# Side-chain swaps in a minibinder for alkyl hydroperoxide reductase

The target is bacterial alkyl hydroperoxide reductase: MKLTLKLAAIYNILWGAWVVIFPNHFFQLVGMELPTQPMIWQGMGMVIGVYGIGYWWASFNPLRHWPIVAVGFLGKIFGPLGFVFNYYEGKVPFEFFYTLITNDFIWWIPFFLILKKVHQDYNWKLTD

The starting minibinder is: MKKPSKADMAILKALLILYNFLIDEIEKSGDKSKSAKMLLKMLKIHAYVLDYFLKEYEKADKKN

Modelled complex:
């Protein structure tokens, strides 16, 4: 559990920093039109970065800090759904899918296992 | 009695602020496509969950 959250934290912080600092770089890399209003993309980068900070903090006691893991997992499910709608509308190329592998898919099983243990050993307790 | 972590509350608040920012920007964009409507719905669901956890933590904090 702890190693998973530490790795997710490092990845999210680096990815979020890249998006916020260099918002056009991703679009150039995948061959998309540069955004006319990059603030939405940068806002998503900031969300990813704050999740990274949250996962790092949660790694020291994953069961106690389970709400951070839960809302993060929800985001990892919603990301691919957003891609599906945008891809079918022609807004994003298929190459965007590769970002889902490292941002979302590889984390599904580890995060699910953390939340399963919260169910079994902690019974979703928020506080004492 | 254990109380909620201040760091947890700060992280959840920061996320809620950012989700509300994204919701506002997408609504201001005027994009009425199905993908934009679905994104708004997902962001609002996420913000609702964040607000729920924050409210529960605030109740526990006051019960010290």
């Amino acid at each position: 559990m702890k190693l998973t959250l530490k790795l997710a934290a490092i990845y999210n912080i680096l990815w979020g920093a890249w998006v916020v600092i260099f918002p056009n770089h991703f679009f150039q890399l995948v061959g998309m039109e540069l955004p006319t209003q990059p603030m939405i993309w940068q806002g998503m980068g900031m969300v990813i970065g704050v999740y990274g900070i949250g996962y790092w903090w949660a790694s020291f006691n994953p069961l106690r800090h389970w709400p951070i893991v839960a809302v993060g997992f929800l985001g990892k499910i919603f990301g691919p759904l957003g891609f599906v709608f945008n891809y079918y509308e022609g807004k994003v190329p298929f190459e965007f899918f590769y970002t889902l592998i490292t941002n979302d898919f590889i984390w599904w099983i580890p995060f699910f296992l953390i939340l399963k243990k919260v169910h079994q050993d902690y019974n979703w307790k928020l506080t004492d | 009695m254990k109380k909620p972590s201040k760091a947890d509350m700060a992280i959840l608040k920061a996320l809620l602020i950012l989700y509300n920012f994204l919701i506002d920007e997408i609504e201001k964009s005027g994009d009425k496509s199905k993908s934009a409507k679905m994104l708004l719905k997902m962001l609002k669901i996420h913000a609702y969950v964040l607000d729920y956890f924050l409210k529960e933590y605030e109740k526990a904090d006051k019960k010290n």

All structures and binding effects here come from computer modelling, not from measurement.

## Trial 1: M1P, M9Q, F53L

Q: If the binder carries M1P, M9Q and F53L, does its predicted binding get stronger?

A: Yes, it does, and all three swaps carry forward. Binder positions 1 and 9 make no steady contact. Leu53 keeps Phe53's contacts with target Trp66 and Pro67 but gives up Val71 and Leu126. The smaller side chain may let its neighbours settle closer, since binder Tyr57 now reaches target Pro67.

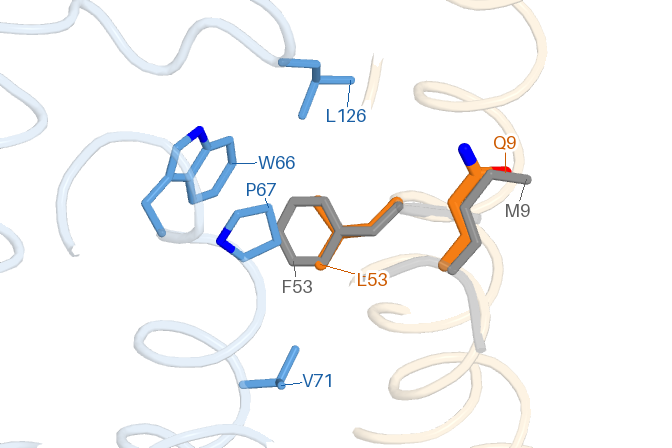
F53L and M9Q, with old side chains gray, new ones orange, and target Trp66, Pro67, Val71 and Leu126 blue. In every panel, a dashed line is a polar contact in that particular model; the discussion ignores those that don't recur across predictions.

## Trial 2: K2R, I11A, L15F, K34R

Q: Would K2R, I11A, L15F and K34R be expected to mature affinity?

A: No, they erode predicted affinity. Binder Ile11 rests against target Gly54, Trp57 and Ile68, whereas Ala11 only grazes Ile68. That loss may outweigh the new contacts from Phe15 to target Ile68 and Val71, and from Arg34 to target Phe85.

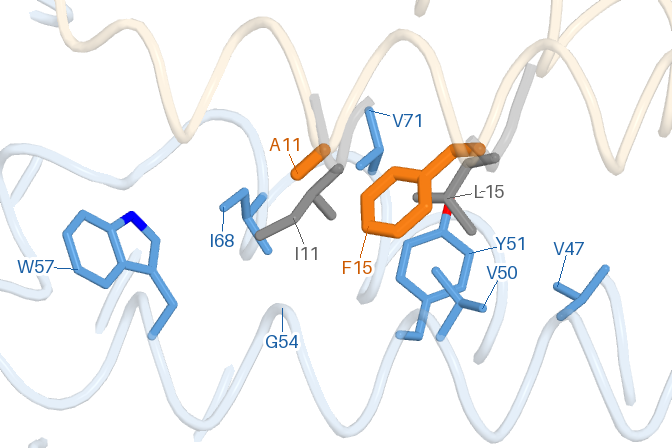
L15F and I11A beside target Val50, Tyr51, Trp57 and Ile68.

## Trial 3: D8I, I45A

Q: How does modelled binding shift, if at all, with D8I and I45A?

A: It shifts far downward, and the binder cannot be placed reliably. Its Asp8 hydrogen-bonds to target Trp57 and His65, which an isoleucine side chain cannot do, and its Ile45 leans on target Phe78. Either loss could be responsible.

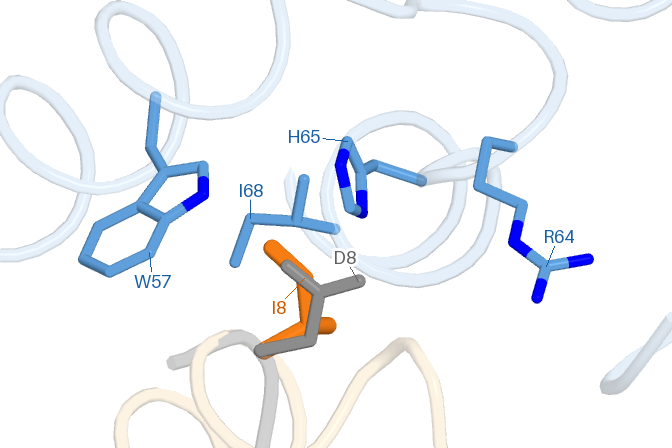
D8I with target Trp57, Arg64, His65 and Ile68.

## Trial 4: D8A, K34R

Q: With D8A and K34R, is the binder predicted to hold on more tightly?

A: No, predicted binding weakens greatly, with no dependable bound structure. Binder Lys34 bonds to target Glu89 through its backbone, a link arginine preserves in trial 2, so suspicion falls on losing Asp8.

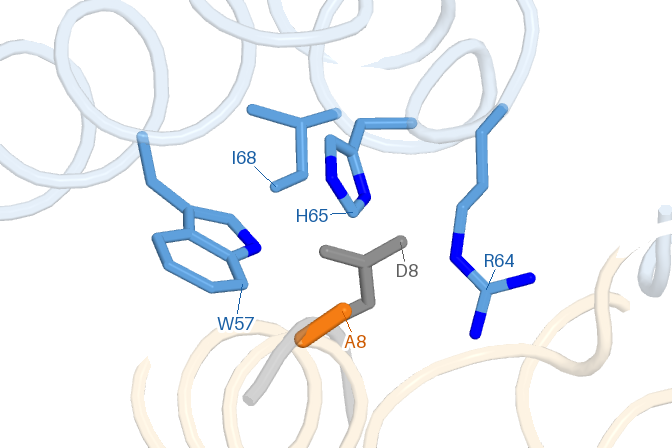
D8A laid onto the earlier design's pose, near target Trp57 and His65.

## Trial 5: D8Y, I26V

Q: Do D8Y and I26V count as affinity-maturing in the model?

A: No, computed affinity drops steeply and the binder's position becomes uncertain. Its Ile26 only brushes target Ile40, making D8Y the likelier cause. Tyrosine can hydrogen-bond, but its bulky ring probably cannot stand in for a short carboxylate.

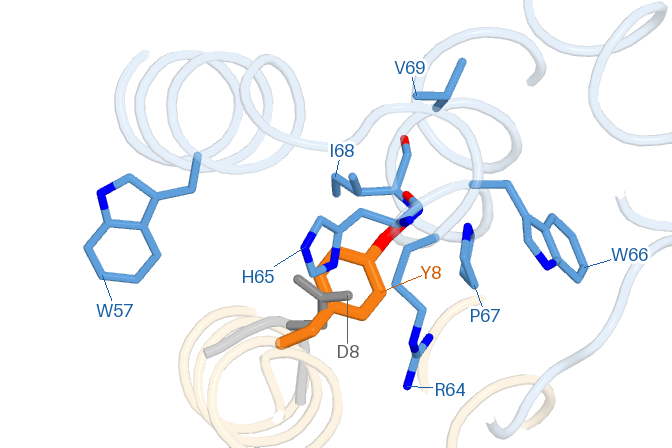
D8Y among target Trp57, Arg64, His65 and Ile68.

## Trial 6: L39Q, E56K

Q: Which way, if any, do L39Q and E56K move predicted binding?

A: It moves upward, and both join the best design so far. Binder Lys56 lies against target Leu126, which Glu56 hardly reaches, perhaps because lysine has a longer hydrocarbon stem. Gln39 keeps a faint contact with target Met44 and adds one with Gly82. Neither swap earns the credit alone.

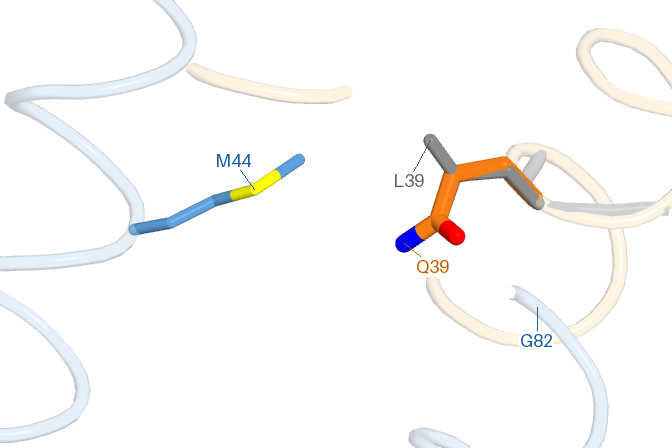
L39Q beside target Met44 and Gly82.

## Trial 7: L15R, L53A

Q: If the binder takes L15R and L53A, does computed binding strengthen?

A: No, it weakens sharply. Arg15 puts a charge among target Val47, Tyr51 and Val71, while Ala53 loses target Trp66 and scarcely meets Pro67. Both plausibly hurt, and binder Lys3 also loses its backbone hydrogen bond to target Arg64.

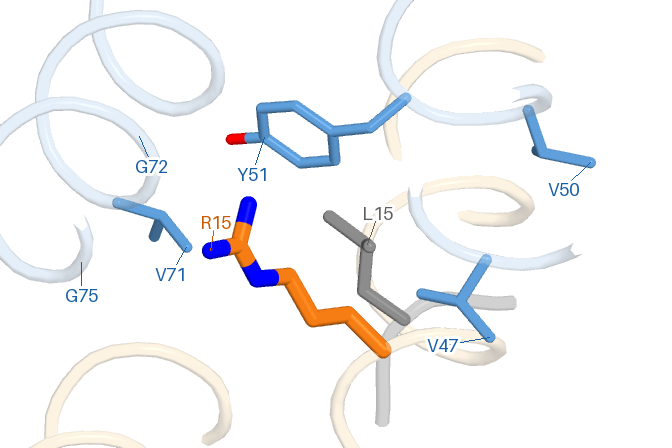
L15R among target Val47, Val50, Tyr51 and Val71.

## Trial 8: S5K, D8Y, L12M, I45F

Q: Should we expect S5K, D8Y, L12M and I45F to mature affinity?

A: No, predicted affinity erodes severely, and no trustworthy complex emerges. Binder Ser5 and Leu12 make only glancing contacts, while Ile45 meets target Phe78. Losing Asp8's hydrogen bonds would fit the earlier trials, though the other swaps may contribute.

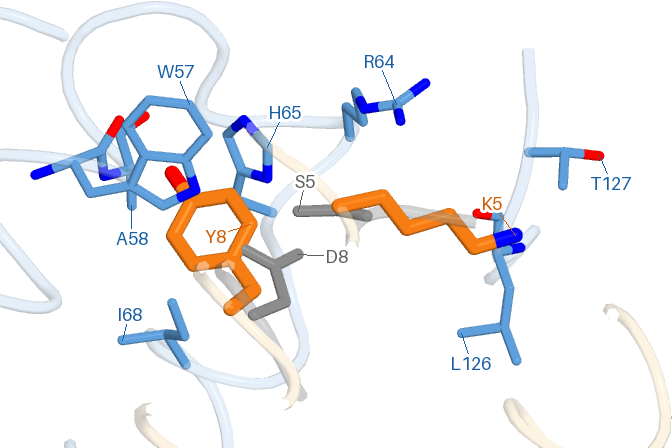
D8Y and S5K laid onto the earlier design's pose, near target Trp57, Arg64 and His65.

## Trial 9: K41I, L53F

Q: What happens to modelled binding with K41I and L53F?

A: It shifts downward. Binder position 41 has no lasting contact either way. Phe53 regains target Val71 alongside Trp66 and Pro67, yet leucine appears to fit better, as in trial 1. Touching more of the target need not help.

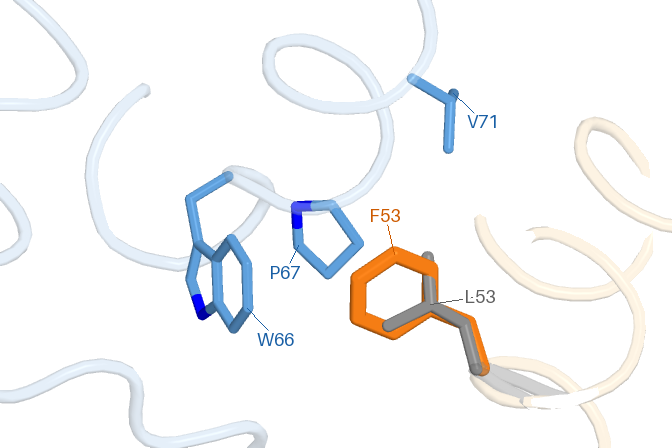
L53F with target Trp66, Pro67 and Val71.

## Trial 10: A14L, L15E

Q: Would A14L and L15E strengthen predicted binding?

A: No, it stays about the same, and neither is kept. Binder Leu14 presses on target Val50. Glu15 lies along target Val47, Val50 and Tyr51 and hydrogen-bonds to Tyr51's backbone. These gains may offset the cost of placing a charge on a greasy surface.

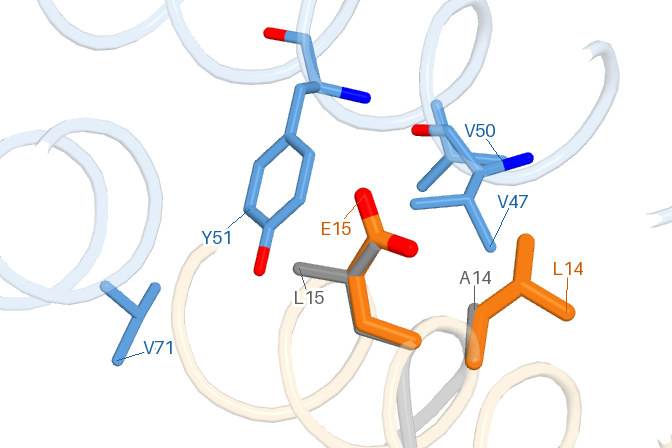
L15E and A14L beside target Val47, Val50 and Tyr51.

## Trial 11: P1R, L18F, S33Y, L50V

Q: Are P1R, L18F, S33Y and L50V predicted to mature affinity?

A: No, computed affinity declines. Binder Tyr33 trades Ser33's hydrogen bond to target Lys91 for packing against Glu89 and Lys91. Phe18 adds target Val50, and the shortened binder residue 50 still meets target Val71. The lost hydrogen bond is one possible cause.

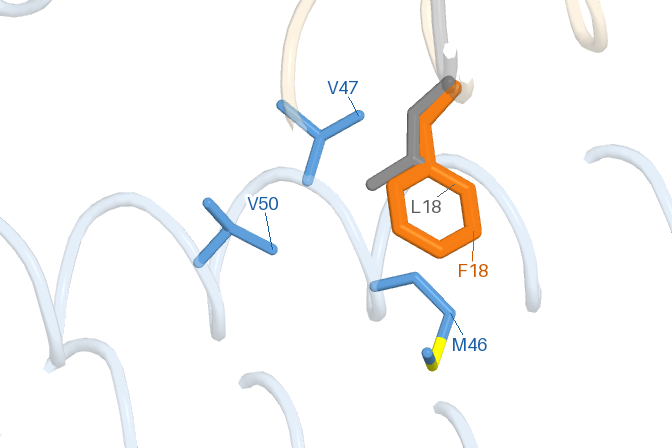
L18F beside target Met46, Val47 and Val50.

## Trial 12: S5Y, I11R, S35D, L53S

Q: How does computed binding respond to S5Y, I11R, S35D and L53S?

A: It falls a long way, leaving the new contacts unknown. Binder Ser35 hydrogen-bonds to target Glu89 and Lys91, and aspartate there could repel Glu89. Arg11 and Ser53 also replace hydrophobic binder contacts with polar groups.

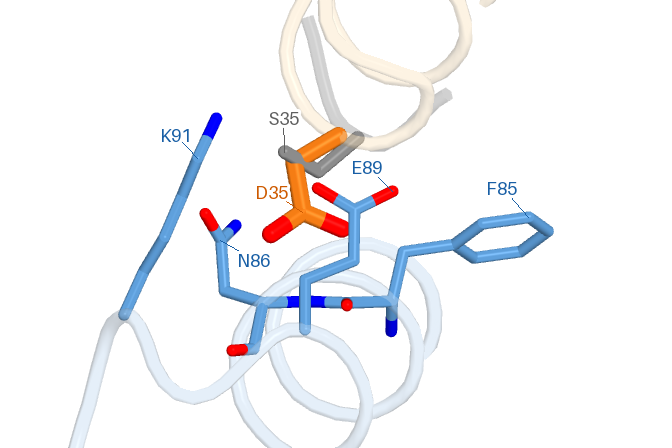
S35D laid onto the earlier design's pose, near target Phe85, Asn86, Glu89 and Lys91.

## Trial 13: Y19L, D24K, I26V, K63E

Q: If the binder carries Y19L, D24K, I26V and K63E, does modelled binding get stronger?

A: Yes, it does, and all four are kept. Leu19 gives up Tyr19's hydrogen bond to target Tyr51 and only skims Val47. Meanwhile, binder His46 gains packing against target Tyr51, and binder Val49 against target Leu74. The other swapped residues have little or no target contact. Repacking may help, but the contacts do not clearly explain the gain.

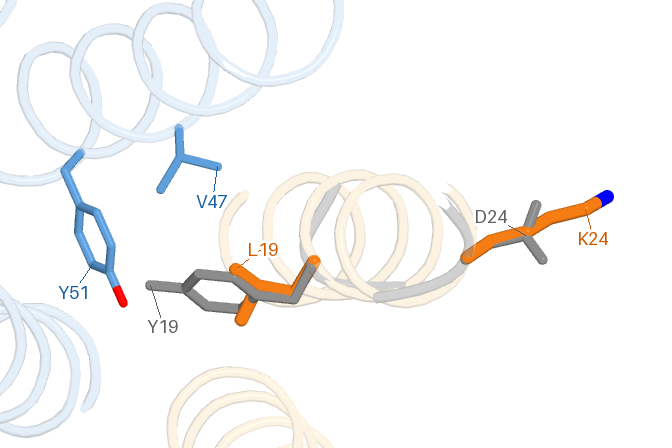
Y19L and D24K, shown with target Val47 and Tyr51.

## Trial 14: D8F, S35R

Q: Would D8F and S35R mature predicted affinity?

A: No, they erode it badly, and the binder has no convincing placement. The swaps disturb two hydrogen-bonding sites at once: binder Asp8 with target Trp57 and His65, and binder Ser35 with target Glu89 and Lys91. Both probably need short polar side chains.

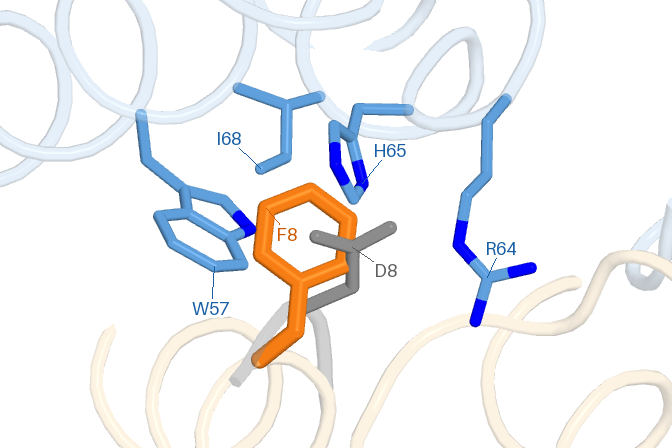
D8F laid onto the earlier design's pose, near target Trp57 and His65.

## Trial 15: K2Y, L15F, L18K, K56S

Q: Where do K2Y, L15F, L18K and K56S take predicted binding?

A: Far downward. Binder Lys18 loses target Met46 and brings a charge beside Val47 and Val50, while Ser56 hardly reaches target Leu126. Phe15 spreads onto target Gly54, Ile68 and Val71, but its bulk may displace the binder, whose Lys3 and Pro4 lose contacts.

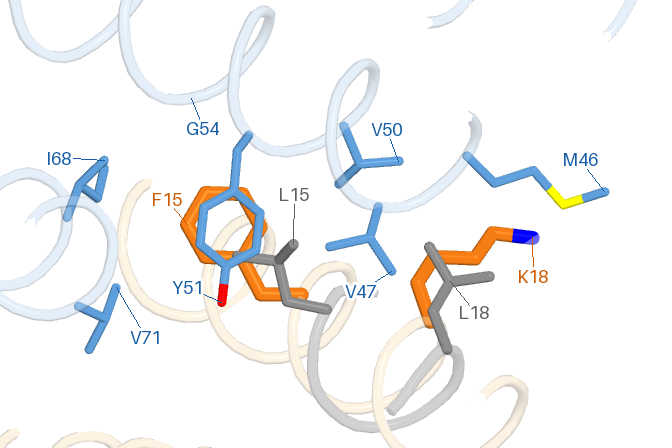
L15F and L18K among target Met46, Val47, Val50 and Tyr51.

## Trial 16: E25D, L53F

Q: With E25D and L53F, is binding expected to get stronger?

A: No, it is predicted to weaken relative to the best design so far. Binder Asp25 keeps the contact with target Ile40, and Phe53 again adds target Val71. The echo of trial 9 points toward phenylalanine, although neither trial isolates it.

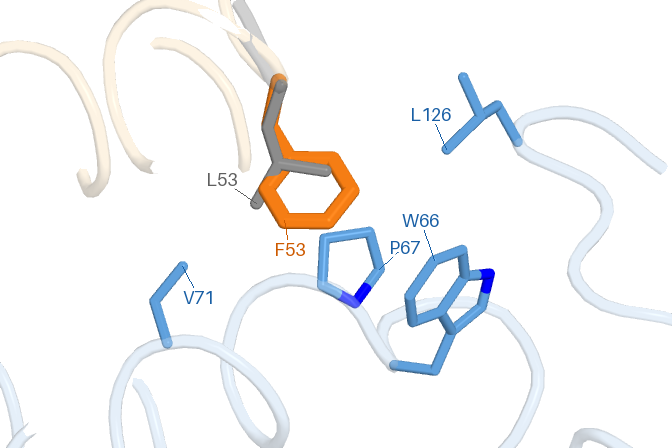
L53F with target Trp66, Pro67, Val71 and Leu126.

## The final design: M1P, M9Q, Y19L, D24K, I26V, L39Q, F53L, E56K, K63E

The overall best combines trials 1, 6 and 13 and is predicted to bind far better than the start, with a confidently modelled interface: PKKPSKADQAILKALLILLNFLIKEVEKSGDKSKSAKMQLKMLKIHAYVLDYLLKKYEKADKEN

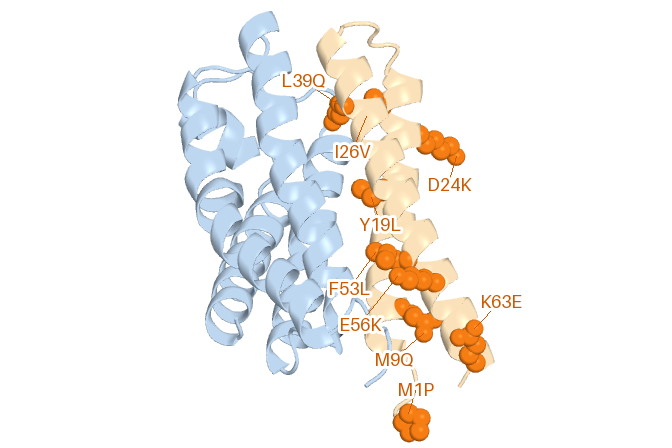
The final complex, with the target pale blue, the binder pale orange and side chains that differ from the start as orange spheres.

## What this target wants

The predictions favor a hydrophobic face between two polar anchors. One anchor is binder Asp8, bonded to target Trp57 and His65. The other is binder Ser35, bonded to target Glu89 and Lys91, with binder Asp31 and Ser33 also engaging that lysine. Every variant replacing Asp8 or Ser35 fares far worse, though always alongside other swaps.

Along the face, the predictions favor medium-sized aliphatic side chains: Ile11 against target Trp57 and Ile68, Leu15 and Leu18 along the target helix from Met46 to Tyr51, and Leu53 against target Trp66 and Pro67. The best design also keeps His46 hydrogen-bonded to target Tyr51 and rests Lys56 on target Leu126.

They generally argue against enlarging these leucines to phenylalanine, shrinking binder positions 11 or 53 further, and putting positive charge at 11, 15 or 18. Charge is not always penalized, however: Glu15, paired with Leu14, finds a hydrogen bond and leaves predicted binding about level.